Researcher: The target is a ThiS family protein from Sporomusa: MVLEVRLFATLRNYFPDKPGGVLSMEAAEGSTIDELIARLPLNPDEIKIIMVNGVQAQPGQALKSGDRVGLFPPVGGG
The starting design is a 73-residue minibinder: SLNYLTMDDYAAGLEMAERAIRYAREGRRGSRRMIRRARRILRRFELFENGPINRDFIRRVVSVLREFLAANQ

Modelled complex:
């Protein structure tokens, strides 16, 4: 399945070559958000809010093809 | 108005809060446009300050924007 992941604010600095901080990621059907995050070259402690299709989500939540995942850091970088 | 903050609302609040922190660190005053936008975002976030969802994040945005606006009155 193919997912869109959007990184906000300082999280975008991990992917300076991605316009708007938007990535496409391939994953197995039924993959969870925390499995997806583990593949990114970022510190998971820097993620405060996880959104899926505009709704707050949990790290163990399963994803579907075409889902839009938003990742937000804490305010003030930490 | 929606009865929840959208992804775009969270993005706007975060971006304005980060900018306000940076301006304070640099000793810069906000422009009239920045002040108006900060006030608009603050009014939106205040509606959810005491709610159950993302309370710590929302309260941090609110606190930062209140400090910014007080410093730029």
């Amino acid at each position: 399945m193919v997912l869109e992941v959007r990184l906000f604010a300082t999280l975008r600095n991990y992917f300076p070559d991605k316009p708007g901080g938007v990535l496409s990621m391939e994953a197995a059907e039924g993959s969870t958000i925390d499995e997806l995050i583990a593949r990114l070259p970022l510190n998971p402690d820097e993620i405060k809010i996880i959104m899926v299709n505009g709704v707050q989500a949990q790290p163990g939540q399963a994803l579907k093809s075409g889902d839009r995942v938003g990742l937000f850091p804490p305010v003030g970088g930490g | 108005s929606l009865n929840y903050l959208t992804m775009d609302d969270y993005a706007a609040g975060l971006e304005m809060a980060e900018r306000a922190i940076r301006y304070a660190r640099e000793g810069r005053r906000g422009s009239r446009r920045m002040i108006r936008r900060a006030r608009r975002i603050l009014r939106r976030f205040e509606l959810f300050e005491n709610g159950p969802i993302n309370r710590d994040f929302i309260r941090r945005v609110v606190s930062v924007l209140r400090e910014f606006l007080a410093a730029n009155q």
How does it sit?

Modeller: The binder's first helix lays Met7, Tyr10, Ala11 and Leu14 across a largely hydrophobic target surface that includes Phe8, Ile49, Met51, Phe72 and Val75. Phe57 and Arg60, in its third helix, also meet target Val75, while its Glu18 and loop residue Asn54 add hydrogen bonds. Every structure and outcome here is computed, with no assay behind it.

Researcher: The first round pairs Y4R with A11G. Binder Tyr4, in a loop, has no steady contact, and Ala11 rests on target Phe8. Is affinity predicted to rise or fall?

Modeller: It is predicted to rise, making this the incumbent. Arg4 hydrogen-bonds to the target's Gly54 backbone, Gly11 only grazes target Phe8 and Phe72, and binder Asp8 gains a salt bridge to target Arg6. Glycine may let the helix settle closer, but neither mutation is isolated.

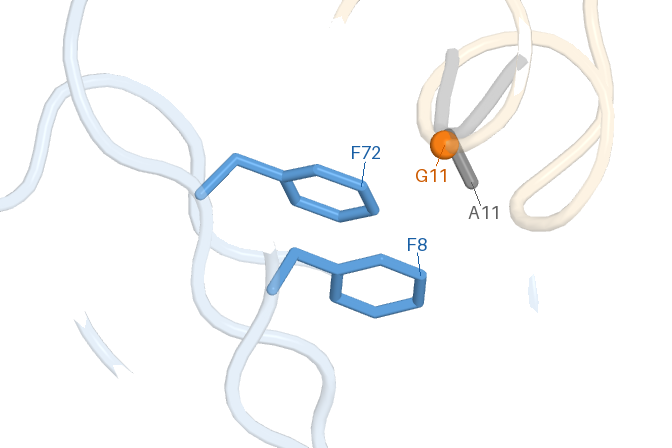
A11G beside target Phe8 and Phe72, with the old side chain gray, the new one orange and target residues blue. In every panel, a dashed line is a polar contact in that particular model; the text follows the consensus of the predictions, so the two can differ.

Researcher: Binder Val61, in the third helix, brushes target Val75. Would V61Q be preferred?

Modeller: No, the incumbent is predicted to bind far better. Gln61 packs against Val75, but binder Tyr10 and Asn54 lose target Ile49, and Asn54's hydrogen bond goes too. A longer, polar side chain may unsettle the neighbouring interface.

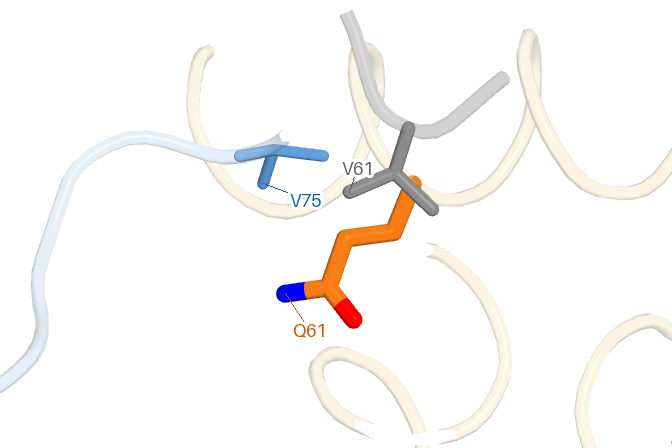
V61Q beside target Val75.

Researcher: Take L5K, G11A, L14I and F57L. Binder Leu5 grazes target Met51, and Gly11 grazes Phe8 and Phe72. Leu14 covers target Ala9, Pro73 and Val75, and Phe57 covers Ile49 and Val75. Is the set neutral?

Modeller: No, it is predicted to be severely detrimental. No reliable binding pose emerges, so contacts cannot explain it. Reshaping two central hydrophobic residues together is a plausible cause.

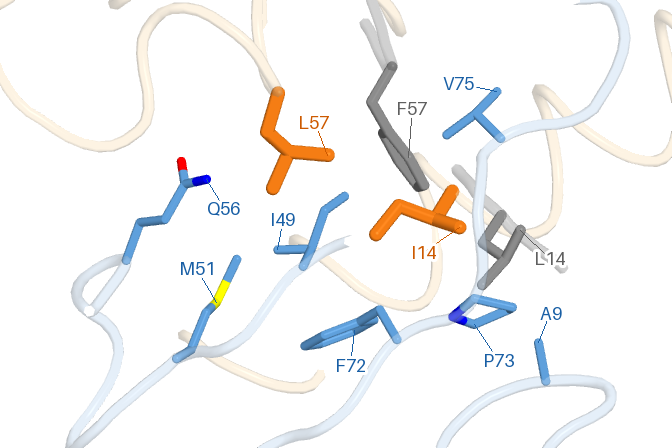
L14I and F57L with target residues including Ala9, Ile49, Pro73 and Val75.

Researcher: What does G11F alone do to predicted affinity, given how lightly binder Gly11 touches the target?

Modeller: It lowers it. Phe11 reaches target Phe8, Ala9, Phe72, Pro73 and Val75, but the pose shifts: binder Met7 leaves Phe72, Tyr10 leaves Ile49 and Leu14 leaves Ala9. The ring seems to make room at its neighbours' expense.

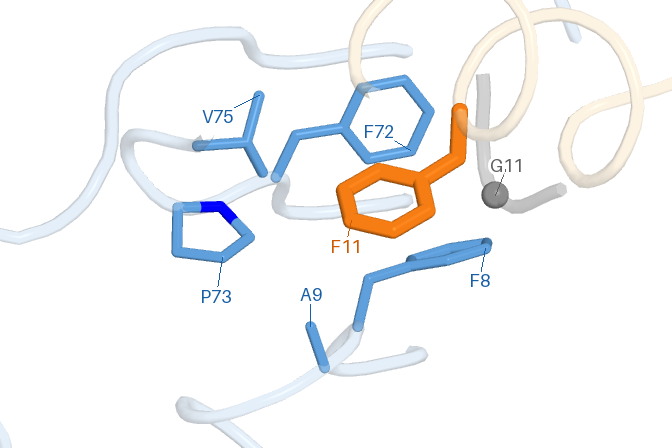
G11F among target Phe8, Ala9, Phe72, Pro73 and Val75.

Researcher: Binder Ala17, in the first helix, just reaches target Val75. Is A17R favored over the incumbent?

Modeller: No, its predicted binding is much weaker. Arg17 packs on Val75 and hydrogen-bonds to the target's Gly76 backbone. Those added contacts leave the loss unexplained.

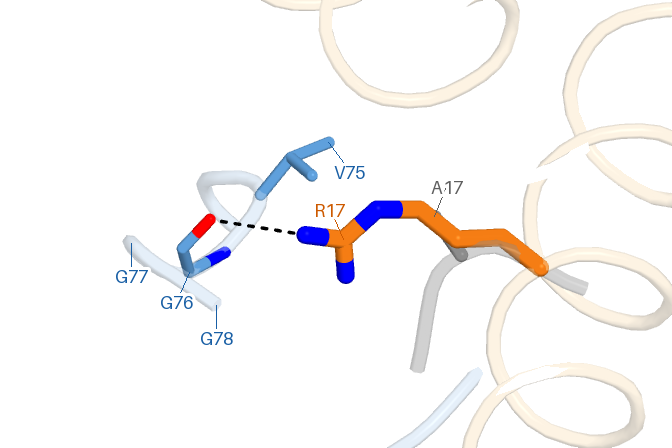
A17R beside target Val75, Gly76, Gly77 and Gly78.

Researcher: Binder Phe57 lies against target Ile49 and Val75. Is F57W a neutral change?

Modeller: No, it is predicted to be beneficial and becomes the incumbent. Trp57 keeps both contacts, adds target Lys48 and hydrogen-bonds to the Pro73 backbone, while binder Val61 now packs on Val75. The indole probably suits this spot by combining a broad hydrophobic face with an NH donor.

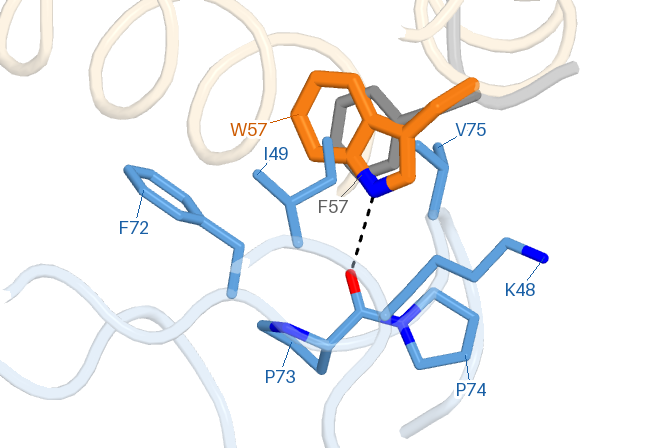
F57W with target residues including Lys48, Ile49, Pro73 and Val75.

Researcher: Next come R4W and R60M. Binder Arg4 now only skims target Gly54 and Val55, and Arg60 leans on Val75. Does affinity go up or down in the prediction?

Modeller: Sharply down. Trp4 finds no stable contact, while Met60 still meets Val75. The contacts explain little, though losing two surface charges might matter.

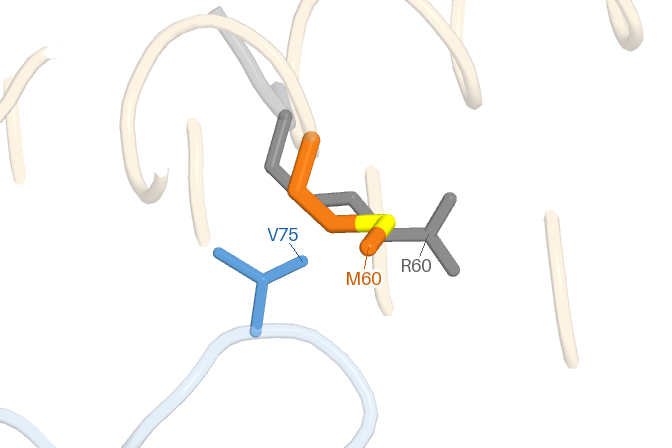
R60M beside target Val75.

Researcher: Consider M7I, I21K, W57Y and R60A. Binder Met7 spans target Phe8, Met51, Gly54, Gly70 and Phe72, and Ile21 grazes Gly76. Trp57 bonds to target Pro73, and Arg60 touches Val75. Would this displace the incumbent?

Modeller: No, the incumbent's modelled binding is far stronger. Lys21 bonds to the target's Gly76 backbone, Tyr57 keeps the Pro73 bond and Ala60 still touches Val75. However, Ile7 misses both target glycines and binder Tyr10 loses Ile49. Shorter reach at position 7 may contribute, but the causes cannot be separated.

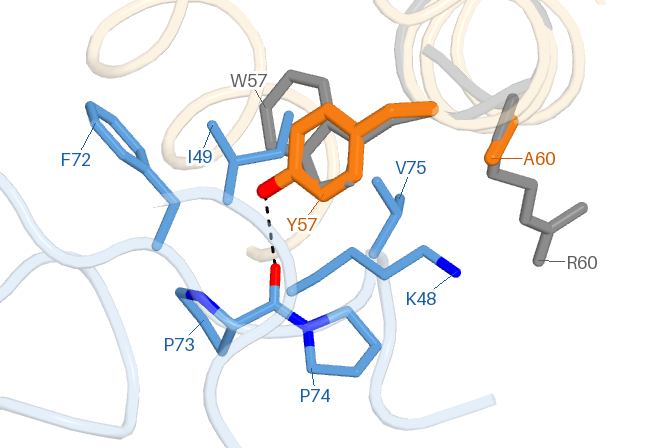
W57Y and R60A with target residues including Lys48, Ile49, Pro73 and Val75.

Researcher: What about R4K, G11L, I21L and W57Y? Binder Arg4, Gly11 and Ile21 touch the target only lightly, while Trp57 sits on its Lys48, Ile49 and Val75. Is that neutral?

Modeller: No, it is predicted to be very harmful. Lys4 and Leu21 remain marginal, Tyr57 preserves tryptophan's contacts, and Leu11 presses on target Phe8. Binder Val61 loses Val75. Crowding at position 11 would fit G11F, though this round does not isolate it.

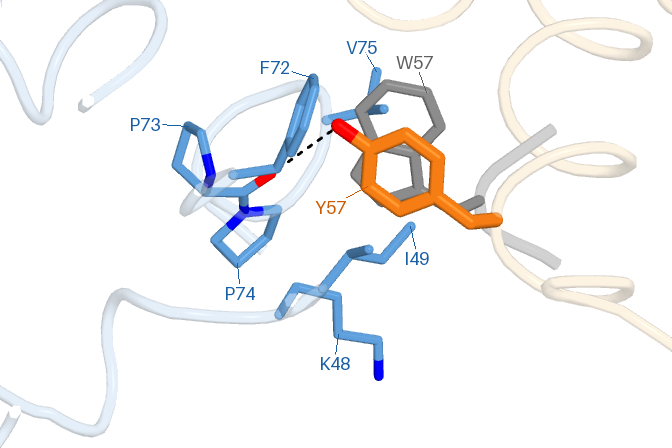
W57Y with target residues including Lys48, Ile49, Pro73 and Val75.

Researcher: Binder Leu14 nestles against target Ala9, Pro73 and Val75. Does L14E gain or lose predicted affinity?

Modeller: It loses a great deal, and no dependable pose remains. A carboxylate probably pays heavily for shedding water in this nonpolar patch.

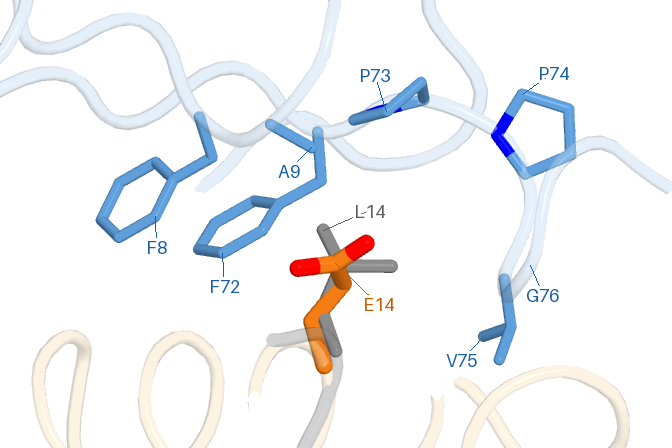
L14E with target residues including Ala9, Pro73 and Val75.

Researcher: Now L5K, Y10F, A17M and I53T. Binder Leu5 skims target Met51 and Gly54, and Tyr10 covers Ile49, Met51 and Phe72. Ala17 brushes target Val75, and loop residue Ile53 rests on Gln56. Is this variant preferred?

Modeller: No, the predictions strongly favor the incumbent. Phe10 keeps tyrosine's contacts, Met17 packs on target Val75 and Thr53 bonds to Gln56. Lys5 makes no lasting contact, and binder Glu18 loses its bond to the target's Gly76 backbone. As with A17R, enlarging position 17 may be unhelpful, but here it has company.

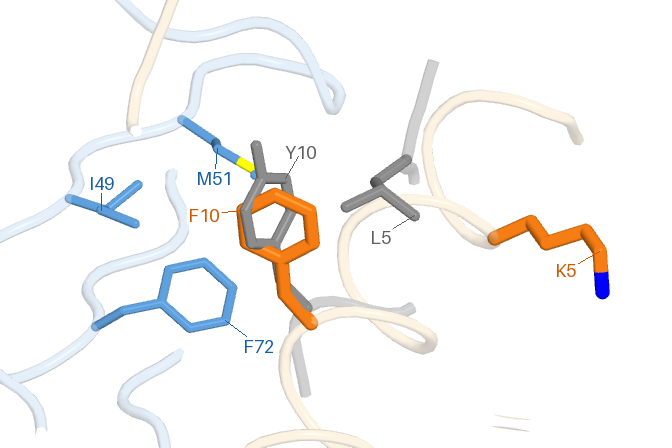
Y10F and L5K with target Ile49, Met51 and Phe72.

Researcher: Binder Leu2, in the opening loop, has no steady target contact. Is L2P neutral?

Modeller: Yes, predicted binding is about the same, and the incumbent stays. Pro2 also makes no steady contact, which probably explains the indifference.

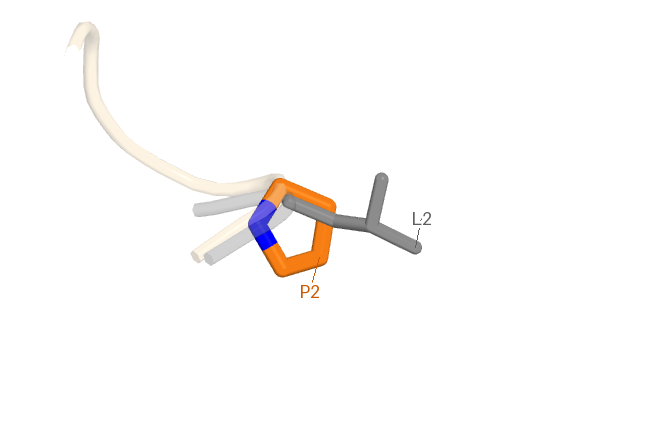
L2P, with no target residue close enough to be drawn.

Researcher: Binder Asn54 touches target Ile49 and hydrogen-bonds to Gln56. Which way does N54I move predicted affinity?

Modeller: Steeply downward. Ile54 touches both residues but loses the hydrogen bond, and binder Tyr10 comes off Ile49. The small polar amide may help position this loop.

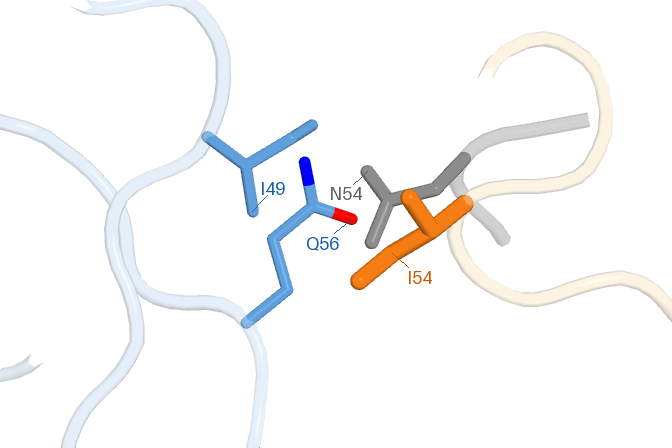
N54I beside target Ile49 and Gln56.

Researcher: Take L2P, M7E, N50D and I53Q. Binder Leu2 and Asn50 have no stable contacts, Met7 lies across target Phe8, Met51, Gly54, Gly70 and Phe72, and Ile53 rests on Gln56. Would this be chosen over the incumbent?

Modeller: Yes, it is predicted to bind better and takes over. Glu7 keeps that packing except at target Gly70, and adds a Gly54 backbone hydrogen bond and a salt bridge to Arg68. Pro2 and Asp50 make no steady contact, and Gln53 only grazes target Gln56. Glutamate's stem can pack while its tip reaches polar partners, making M7E a plausible contributor, though it is not isolated.

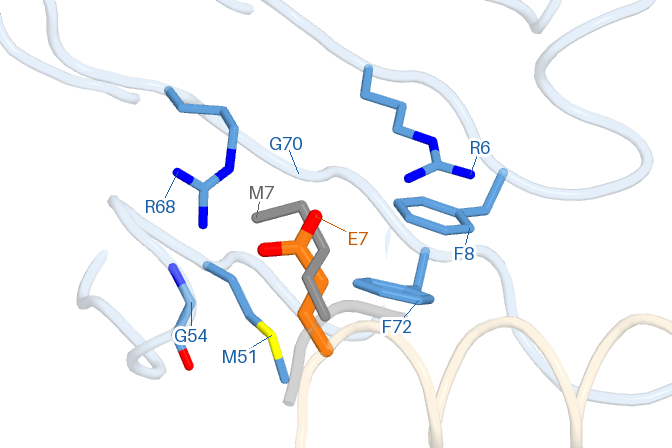
M7E with target residues including Phe8, Met51, Gly54, Arg68 and Phe72.

Researcher: Consider E7D, E18V, N54M and R60K. Binder Glu7 has that packing and salt bridge, Glu18 bonds to target Gly76, Asn54 bonds to Gln56, and Arg60 touches Val75. Is the combination neutral?

Modeller: No, a large loss is predicted. Asp7 keeps the salt bridge to target Arg68 but loses the packing and backbone bond, suggesting that charge alone is insufficient. Val18 loses contact, while Lys60 keeps it. Met54 bonds to target Gln56 through backbone, yet binder Tyr10 again leaves Ile49. Several losses could share the blame.

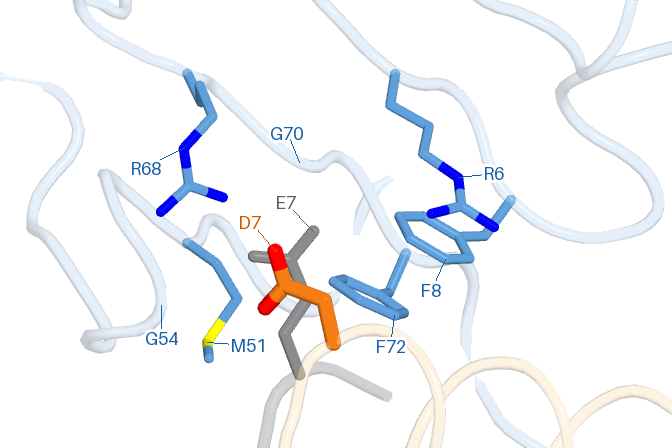
E7D with target residues including Phe8, Met51, Gly54, Arg68 and Phe72.

Researcher: Binder Gly11 grazes target Phe8 and Phe72, and Ile21 grazes Gly76. Do G11D and I21H raise or lower predicted affinity?

Modeller: They lower it greatly. His21 bonds to the target's Gly76 backbone and touches Gly77, while Asp11 presses on Phe8. Bulk and charge against that ring seem unfavorable, though the histidine may also contribute.

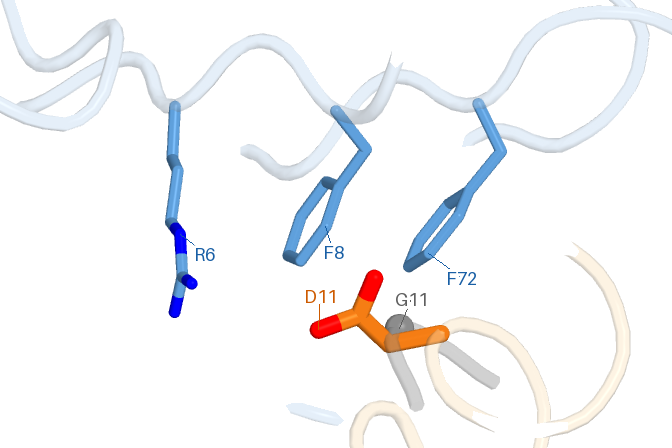
G11D beside target Arg6, Phe8 and Phe72.

Researcher: Which design comes out best overall?

Modeller: The one carrying L2P, Y4R, M7E, A11G, N50D, I53Q and F57W. It has a confidently modelled interface and is predicted to bind far better than the start.
Its sequence is: SPNRLTEDDYGAGLEMAERAIRYAREGRRGSRRMIRRARRILRRFELFEDGPQNRDWIRRVVSVLREFLAANQ

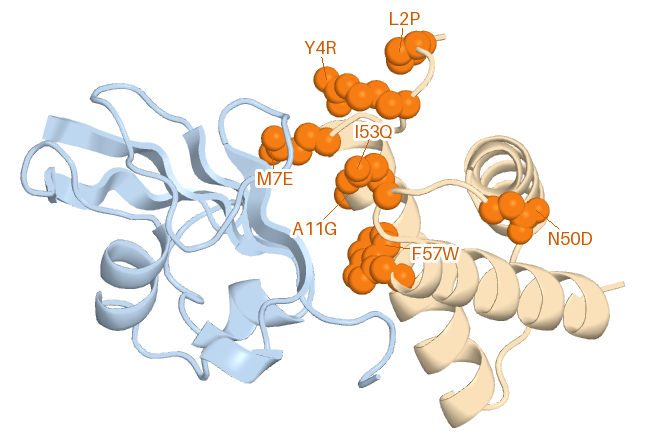
The final complex, with the target pale blue, the binder pale orange and side chains that differ from the start as orange spheres.

Researcher: What does this target want from a binder?

Modeller: The predictions favor hydrophobic coverage edged with polar contacts. Binder Tyr10 supplies a ring over target Ile49, Met51 and Phe72, and Leu14 a nonpolar fit against Ala9, Pro73 and Val75. Position 57 favors tryptophan, which packs while bonding to the target's Pro73 backbone. Binder Arg60 and Val61 help cover target Val75.

At the edges, the favored design has Glu7, long enough both to pack and to reach target Arg68. Its Arg4 and Glu18 bond to the target backbone at Gly54 and Gly76, and its Asn54 bonds to target Gln56.

On the binder, the predictions argue for keeping positions 11 and 17 small, and against a charge at 14, glutamine at 61 or a hydrophobic replacement at 54. Extra contacts alone are a poor guide, especially when they come with Tyr10 slipping off target Ile49.